Scientist: The target is bacterial acylneuraminate cytidylyltransferase.

Target sequence: MSRFNNDIKLIATDFDGVVTDGFVYYSNESLEEIKRVSFKDIMGMSLAVKNGYKVAIISGERNKIIDRVANKFNLEDVHQGIKDKLAILLSISEKYSLPLSNICYLGDDINDIPVLEKVGLAVTVPDANCKVKDLNNIYITTAQAGNGAFREVVDLLLDRK

Starting minibinder: MTLEEAVEEAKRTAREMAEWMGDFKAKAIAFNPNGELKSAVDADLLVISEFDPEDGDWYVVLFDADGEVVDAYENVSFDELEELVT

Co-folded model of the target and the binder:
Amino acid sequence: MSRFNNDIKLIATDFDGVVTDGFVYYSNESLEEIKRVSFKDIMGMSLAVKNGYKVAIISGERNKIIDRVANKFNLEDVHQGIKDKLAILLSISEKYSLPLSNICYLGDDINDIPVLEKVGLAVTVPDANCKVKDLNNIYITTAQAGNGAFREVVDLLLDRK
Amino acid sequence: MTLEEAVEEAKRTAREMAEWMGDFKAKAIAFNPNGELKSAVDADLLVISEFDPEDGDWYVVLFDADGEVVDAYENVSFDELEELVT
């Protein structure tokens, strides 16, 4: 709870394995990927935007479903196909003139560690990679990936206001 | 809720989801016995769902590409819905 005392202004998240459950589903008809998201996390994004948070998505993959979710909330910062997530987060920090101490990041895998080590509020999920969960000062959500993890963070931040 | 009620509610829900989610085009809509929305499956492969492994008495309504109801089931589990839409 003390980790939620930072003055967070922007919430950046990985998509797969945080907003989704991290499993890959395919349609029998088209063999295209299916993404499953929770109503809880969709409402979490709505609440964050409504309460003045900037919300960003930083994904190593490209998928039209990420754009559909982002477009619902008119997110300005949707970055897909990203190899260097820290570089993107630093560009977001510069864009909004926000120090990293005012930024929350949710991530679950090795490629998220450079970001998680630098942000003011680092968050992961219960089934994340063990090296991520072992980071100092990381908050591990009670909610599972793809089942309210993003919403949990938003609720905790709003409880501080 | 009856199966006929679930079919009519699914048509309403599909229209509401299209308004709420932009270009949402229902492939499947699922309710529990109380009429609470449990899953909305989009033809562009977005699934919005609540996970509840203890809730196995769902009504599931399937839609075709033209938005018409093509089938409806009762007593469907979470896992069975996944099979129907994948």
């Amino acid at each position: 709870m003390s980790r939620f005392n930072n003055d967070i202004k922007l919430i950046a998240t990985d998509f797969d394995g945080v907003v989704t459950d991290g499993f890959v589903y395919y349609s029998n008809e088209s063999l295209e990927e299916i993404k499953r998201v929770s109503f809880k996390d969709i409402m979490g994004m709505s609440l964050a935007v409504k309460n003045g948070y900037k919300v960003a998505i930083i994904s190593g993959e490209r998928n039209k479903i990420i754009d559909r979710v982002a477009n619902k909330f008119n997110l300005e910062d949707v970055h897909q196909g990203i190899k260097d997530k820290l570089a993107i987060l630093l560009s977001i920090s510069e864009k909004y003139s926000l120090p990293l101490s005012n930024i929350c990041y949710l991530g679950d895998d090795i490629n998220d560690i450079p970001v998680l080590e630098k942000v003011g509020l680092a968050v992961t999920v219960p089934d994340a990679n063990c090296k991520v969960k072992d980071l100092n000062n990381i908050y591990i959500t009670t909610a599972q990936a793809g089942n309210g993890a993003f919403r949990e963070v938003v609720d905790l931040l709003l409880d501080r206001k | 809720m009856t199966l006929e009620e679930a079919v009519e509610e699914a048509k309403r829900t599909a229209r509401e989801m299209a308004e709420w989610m932009g270009d949402f085009k229902a492939k499947a809509i699922a309710f529990n016995p109380n009429g609470e929305l449990k899953s909305a499956v989009d033809a562009d492969l977005l699934v919005i769902s609540e996970f509840d492994p203890e809730d196995g008495d769902w009504y599931v309504v399937l839609f075709d590409a033209d938005g018409e109801v093509v089938d409806a089931y009762e007593n469907v589990s979470f896992d069975e819905l996944e099979e129907l839409v994948t």

All structures and outcomes here are computed predictions, unconfirmed by experiment.

What do the binder replacements L to Y at position 46 and F to Y at position 51 do?

Colleague: Predicted affinity decreases. The binder's strand residue L46 lies against target V37, I65 and R68, while its loop residue F51 only grazes target N147. Tyrosine may be too bulky at 46, but this design has no reliable pose to show it.

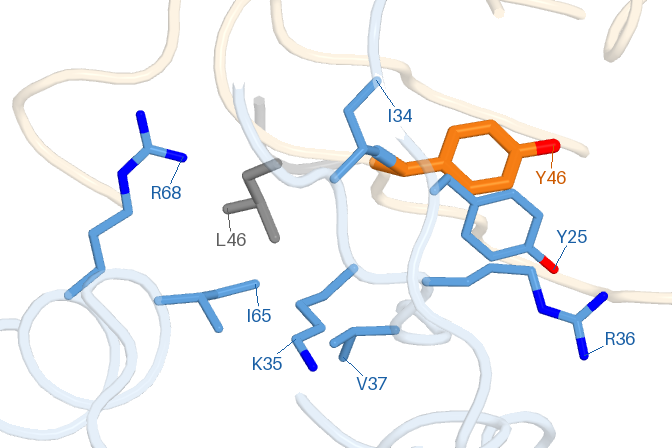
L to Y at position 46 near target V37, I65 and R68, with the old side chain gray, the new orange and target residues blue. The close-ups each come from a single predicted structure, whose polar contacts are dashed; a bond that most other predictions lack is treated as absent in the text.

Scientist: And L to G at position 45 with S to D at position 49?

Colleague: Computed binding goes down. Glycine removes a side chain that meets target S27, E32, E33 and I34, and may loosen the binder's strand. Binder S49 pairs its backbone with target V37; where aspartate would sit is uncertain.

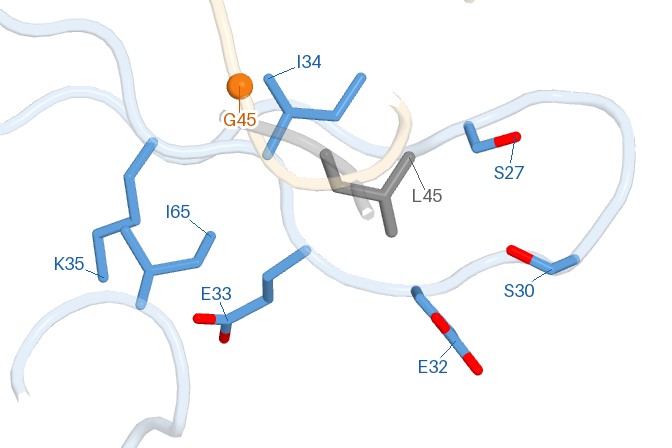
L to G at position 45, overlaid on the earlier pose near target S27, E32 and I34.

Scientist: What about I to V at position 48 and T to H at position 86?

Colleague: Predicted affinity is essentially unchanged, so the start remains the running best. Binder I48 rests on target V37 and F39, whereas valine hydrogen-bonds to their backbones and touches target R36. The terminal histidine keeps the bonds to target N28 and adds target Y25.

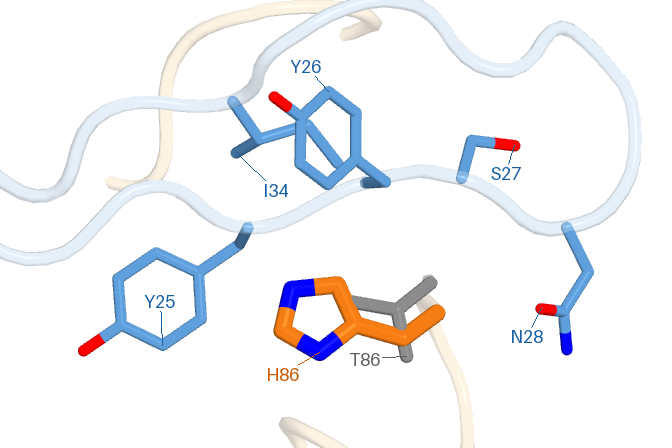
T to H at position 86 beside target Y25 and N28.

Scientist: K to V at position 27, plus L to W at position 46?

Colleague: That lowers computed binding. Valine cannot keep binder K27's salt bridge to target E29, and tryptophan may crowd target V37 and I65. Without a dependable pose, both explanations are inferences.

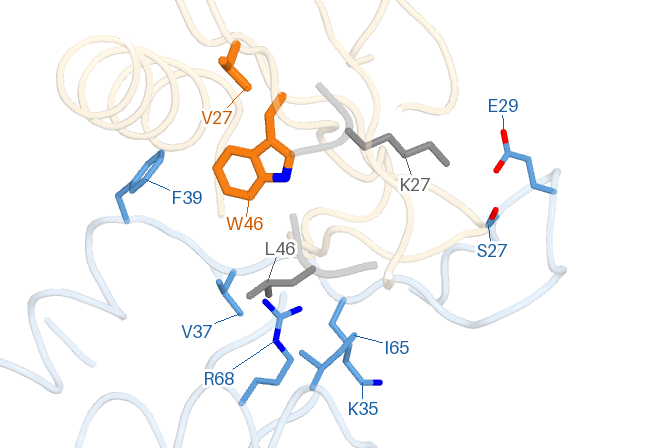
L to W at position 46 and K to V at position 27, overlaid on the earlier pose near target E29, V37 and I65.

Scientist: How about L to E at position 45 and E to K at position 50?

Colleague: Predicted affinity decreases, and the binder's placement is unclear. Repulsion is plausible at either site, since binder L45 adjoins target E32 and E33, and binder E50 adjoins target K40.

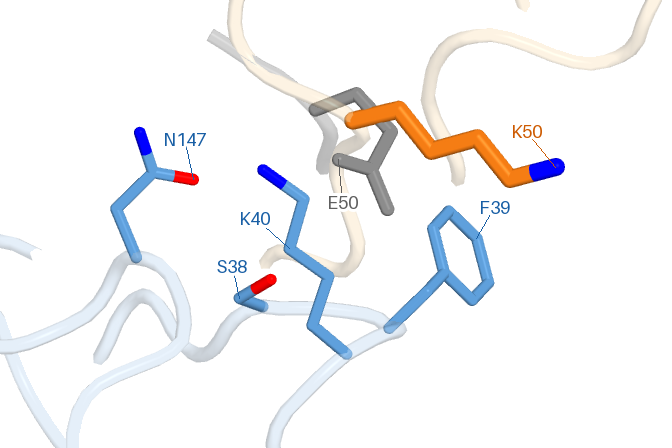
E to K at position 50, overlaid on the earlier pose near target F39 and K40.

Scientist: S to D at position 49, with E to D at position 50?

Colleague: Computed binding drops. These loop positions originally touch target R36, F39 and K40. A shorter acid at 50 might reach its partners poorly, though no trustworthy pose emerges.

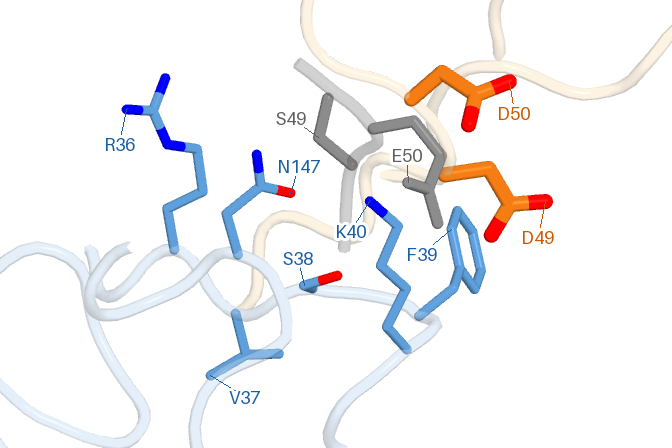
S to D at position 49 and E to D at position 50, overlaid on the earlier pose near target R36 and K40.

Scientist: What about A to E at position 43 and E to L at position 82?

Colleague: Predicted affinity increases greatly, making this the running best. Loop position 43 has no stable target contact before or after. In the binder's second helix, E82 touches target Y25, while leucine meets target I34, a hydrophobic partner that probably suits it. The pose also shifts, bringing binder F78 onto target Y25 and binder W20 onto target M43. Neither replacement can take sole credit.

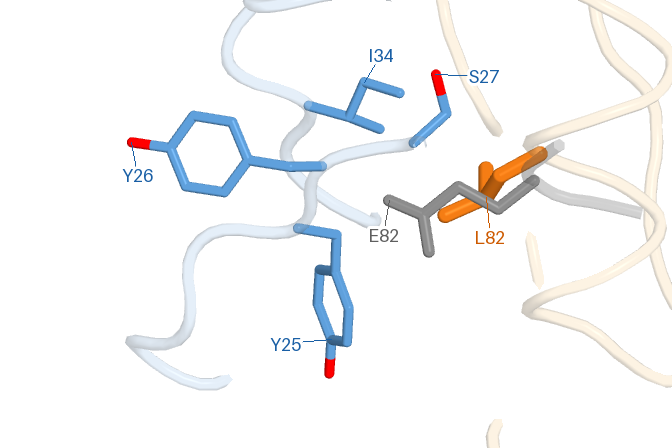
E to L at position 82 near target Y25 and I34, with the old binder overlaid on the new pose.

Scientist: From there, A to L at position 40 and D to T at position 42?

Colleague: Computed binding goes down sharply, with no clear pose. The binder's small A40 sits against target F39, where leucine may not fit, and threonine forfeits binder D42's salt bridge to target K72.

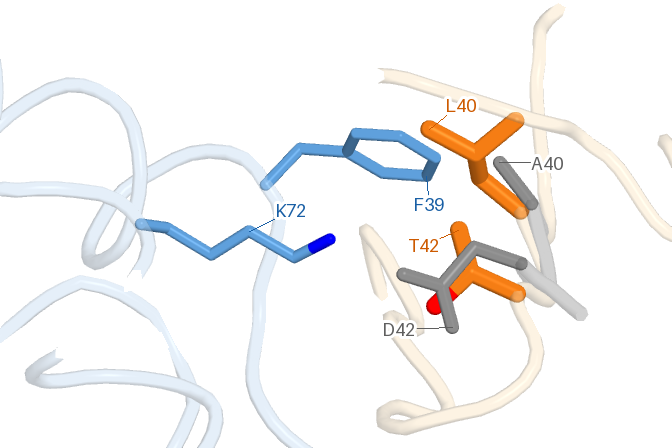
A to L at position 40 and D to T at position 42, overlaid on the earlier pose near target F39 and K72.

Scientist: D to N at position 23, with D to W at position 42?

Colleague: There is a large decrease in predicted affinity. Both loop aspartates form salt bridges with target K72. Asparagine holds no lasting contact, and tryptophan leans on target R68 in a shifted pose. New bridges from binder E43 and D44 to that arginine apparently cannot compensate.

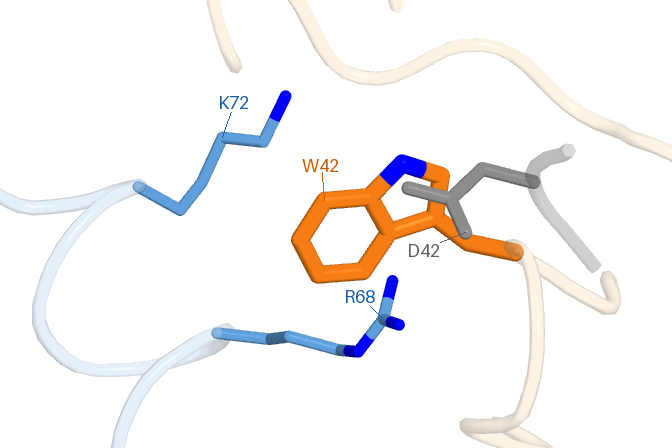
D to W at position 42 beside target R68 and K72.

Scientist: And D to T at position 44 with S to D at position 49?

Colleague: Computed binding goes up, and this becomes the running best. Binder D44 contacts target R68; threonine still hydrogen-bonds there, but also touches target E32 and I65 and pairs with the backbone of target K35. Position 49 trades target R36 and V37 for a backbone hydrogen bond to target S38. Relative to the start, the strand pairing has slid by one residue. Threonine's preference for extended backbones may help, although its effect is not isolated.

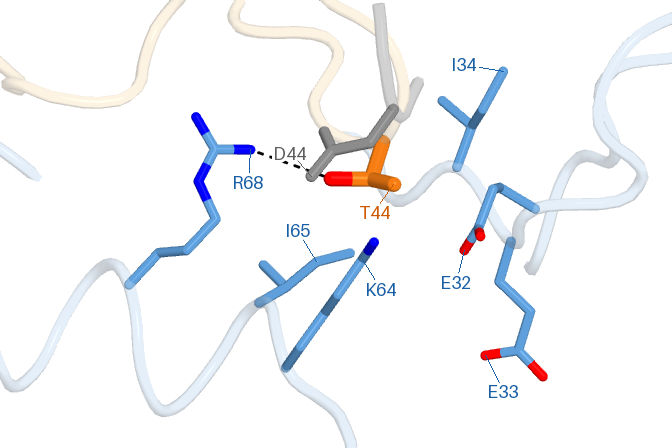
D to T at position 44 near target E32, I65 and R68, with the old binder overlaid on the new pose.

Scientist: Next, A to N at position 40 and F to Y at position 51?

Colleague: Predicted affinity decreases steeply. Asparagine engages target F39 more than alanine does, but binder M17 and W20 lose that ring. Tyrosine merely brushes target R36 and N147, where phenylalanine has packing and a backbone hydrogen bond, respectively.

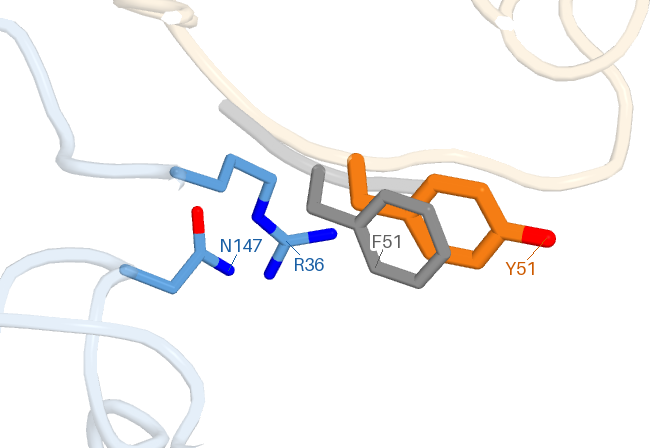
F to Y at position 51 beside target R36 and N147.

Scientist: F to Y at position 24, with I to V at position 48?

Colleague: Computed binding falls a long way, leaving no reliable pose. Binder F24 only skims target R68, while binder I48 now lies on target R36 and pairs with target V37 and F39. Valine is tolerated in an earlier design, so these contacts do not settle the cause.

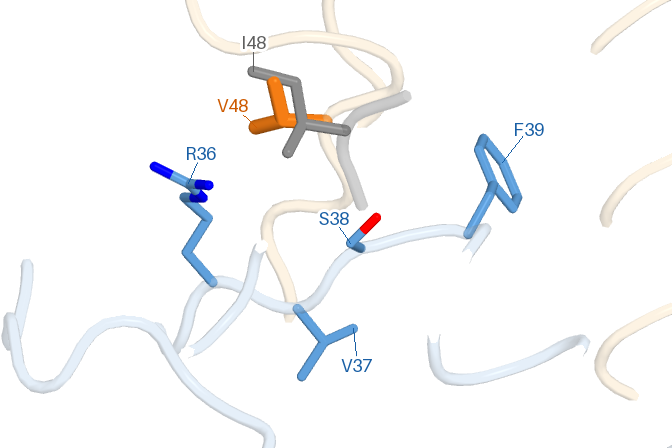
I to V at position 48 beside target R36, V37 and F39.

Scientist: How do E to R at position 43 and L to I at position 45 fare?

Colleague: Predicted affinity decreases. Arginine turns a like-charge encounter with target E32 into a salt bridge, which looks favorable. Isoleucine keeps target V37 but exchanges target R68 for I65. Its branching may fit less well, but the contacts offer no clear explanation.

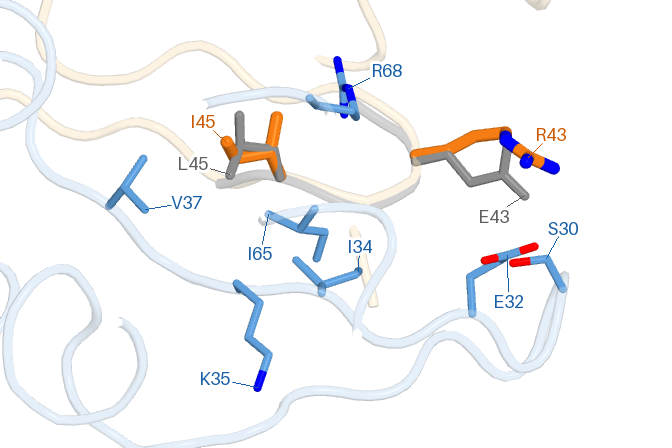
L to I at position 45 and E to R at position 43 near target E32, V37, I65 and R68.

Scientist: D to Q at position 23, with D to W at position 42?

Colleague: Computed binding goes far down. In the running best, both aspartates form salt bridges with target R68. Glutamine hardly reaches it and tryptophan lies against it uncharged, again suggesting that acidity matters here.

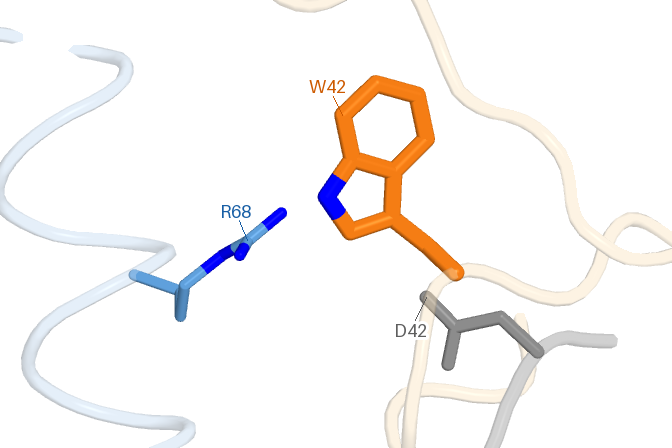
D to W at position 42 beside target R68.

Scientist: What about K to R at position 38 and F to V at position 51?

Colleague: A large decrease in predicted affinity follows. Either basic residue scarcely contacts target F39. Valine loses the bond to target N147 and most of phenylalanine's contact with target R36, making it the likelier cause, though binder W20 also leaves target F39.

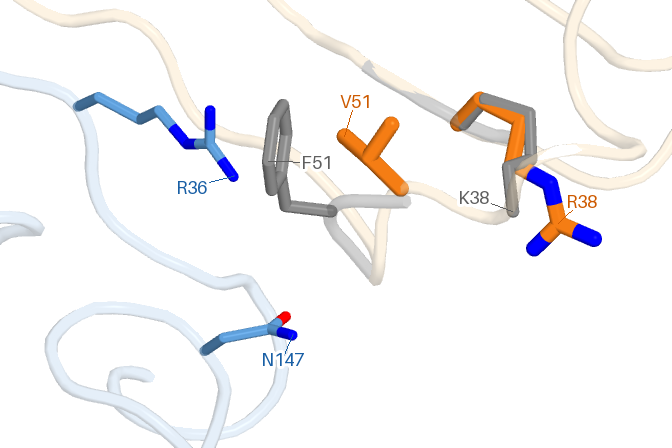
F to V at position 51 and K to R at position 38, with target R36 and N147.

Scientist: And L to G at position 45 with I to V at position 48?

Colleague: Computed binding drops heavily, and the pose is unresolved. Both trim the binder's pairing strand, probably sacrificing L45's contacts with target V37 and R68 and some of I48's with target R36.

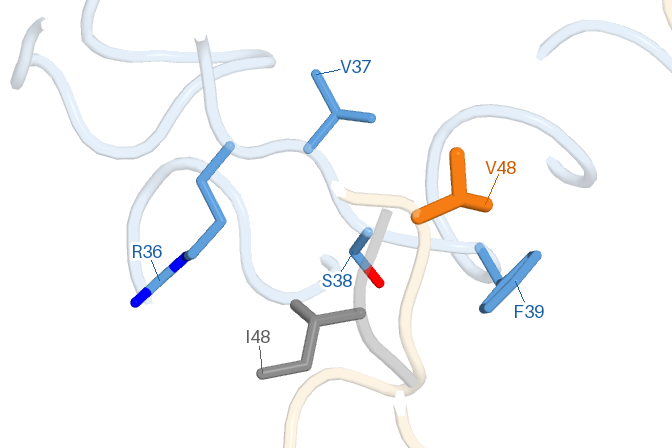
I to V at position 48, overlaid on the earlier pose near target R36, V37 and F39.

Scientist: Which design is best overall?

Colleague: The one carrying E43, T44, D49 and L82, with predicted affinity far above the start: MTLEEAVEEAKRTAREMAEWMGDFKAKAIAFNPNGELKSAVDETLLVIDEFDPEDGDWYVVLFDADGEVVDAYENVSFDELLELVT

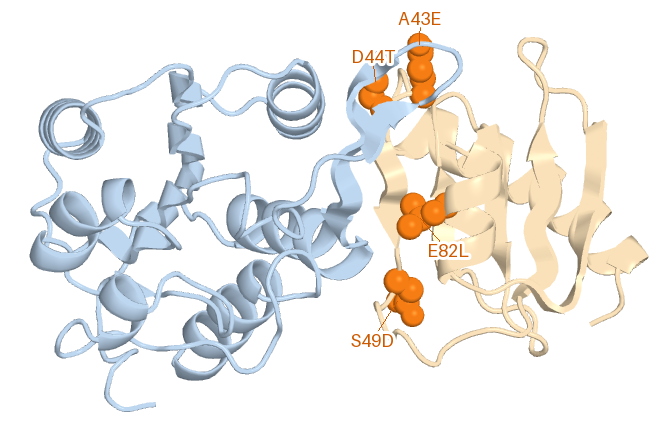
The final complex, with the target pale blue, the binder pale orange and side chains differing from the start as orange spheres.

Scientist: What does this target want from a binder?

Colleague: The predictions favor binder residues 44 to 48 pairing along the backbones of target K35, V37 and F39, with threonine followed by aliphatic side chains. Around that strand, they favor acids at 23 and 42 facing target R68, tryptophan at 20 against target F39, phenylalanine at 51 on target R36, glutamate at 50 beside target K40, and leucine at 82 near target Y25.

They disfavor designs with glycine or glutamate at 45, large aromatics at 46, bigger residues than alanine at 40, or an uncharged residue at 42. Because the replacements come in pairs, each single-position preference remains an inference.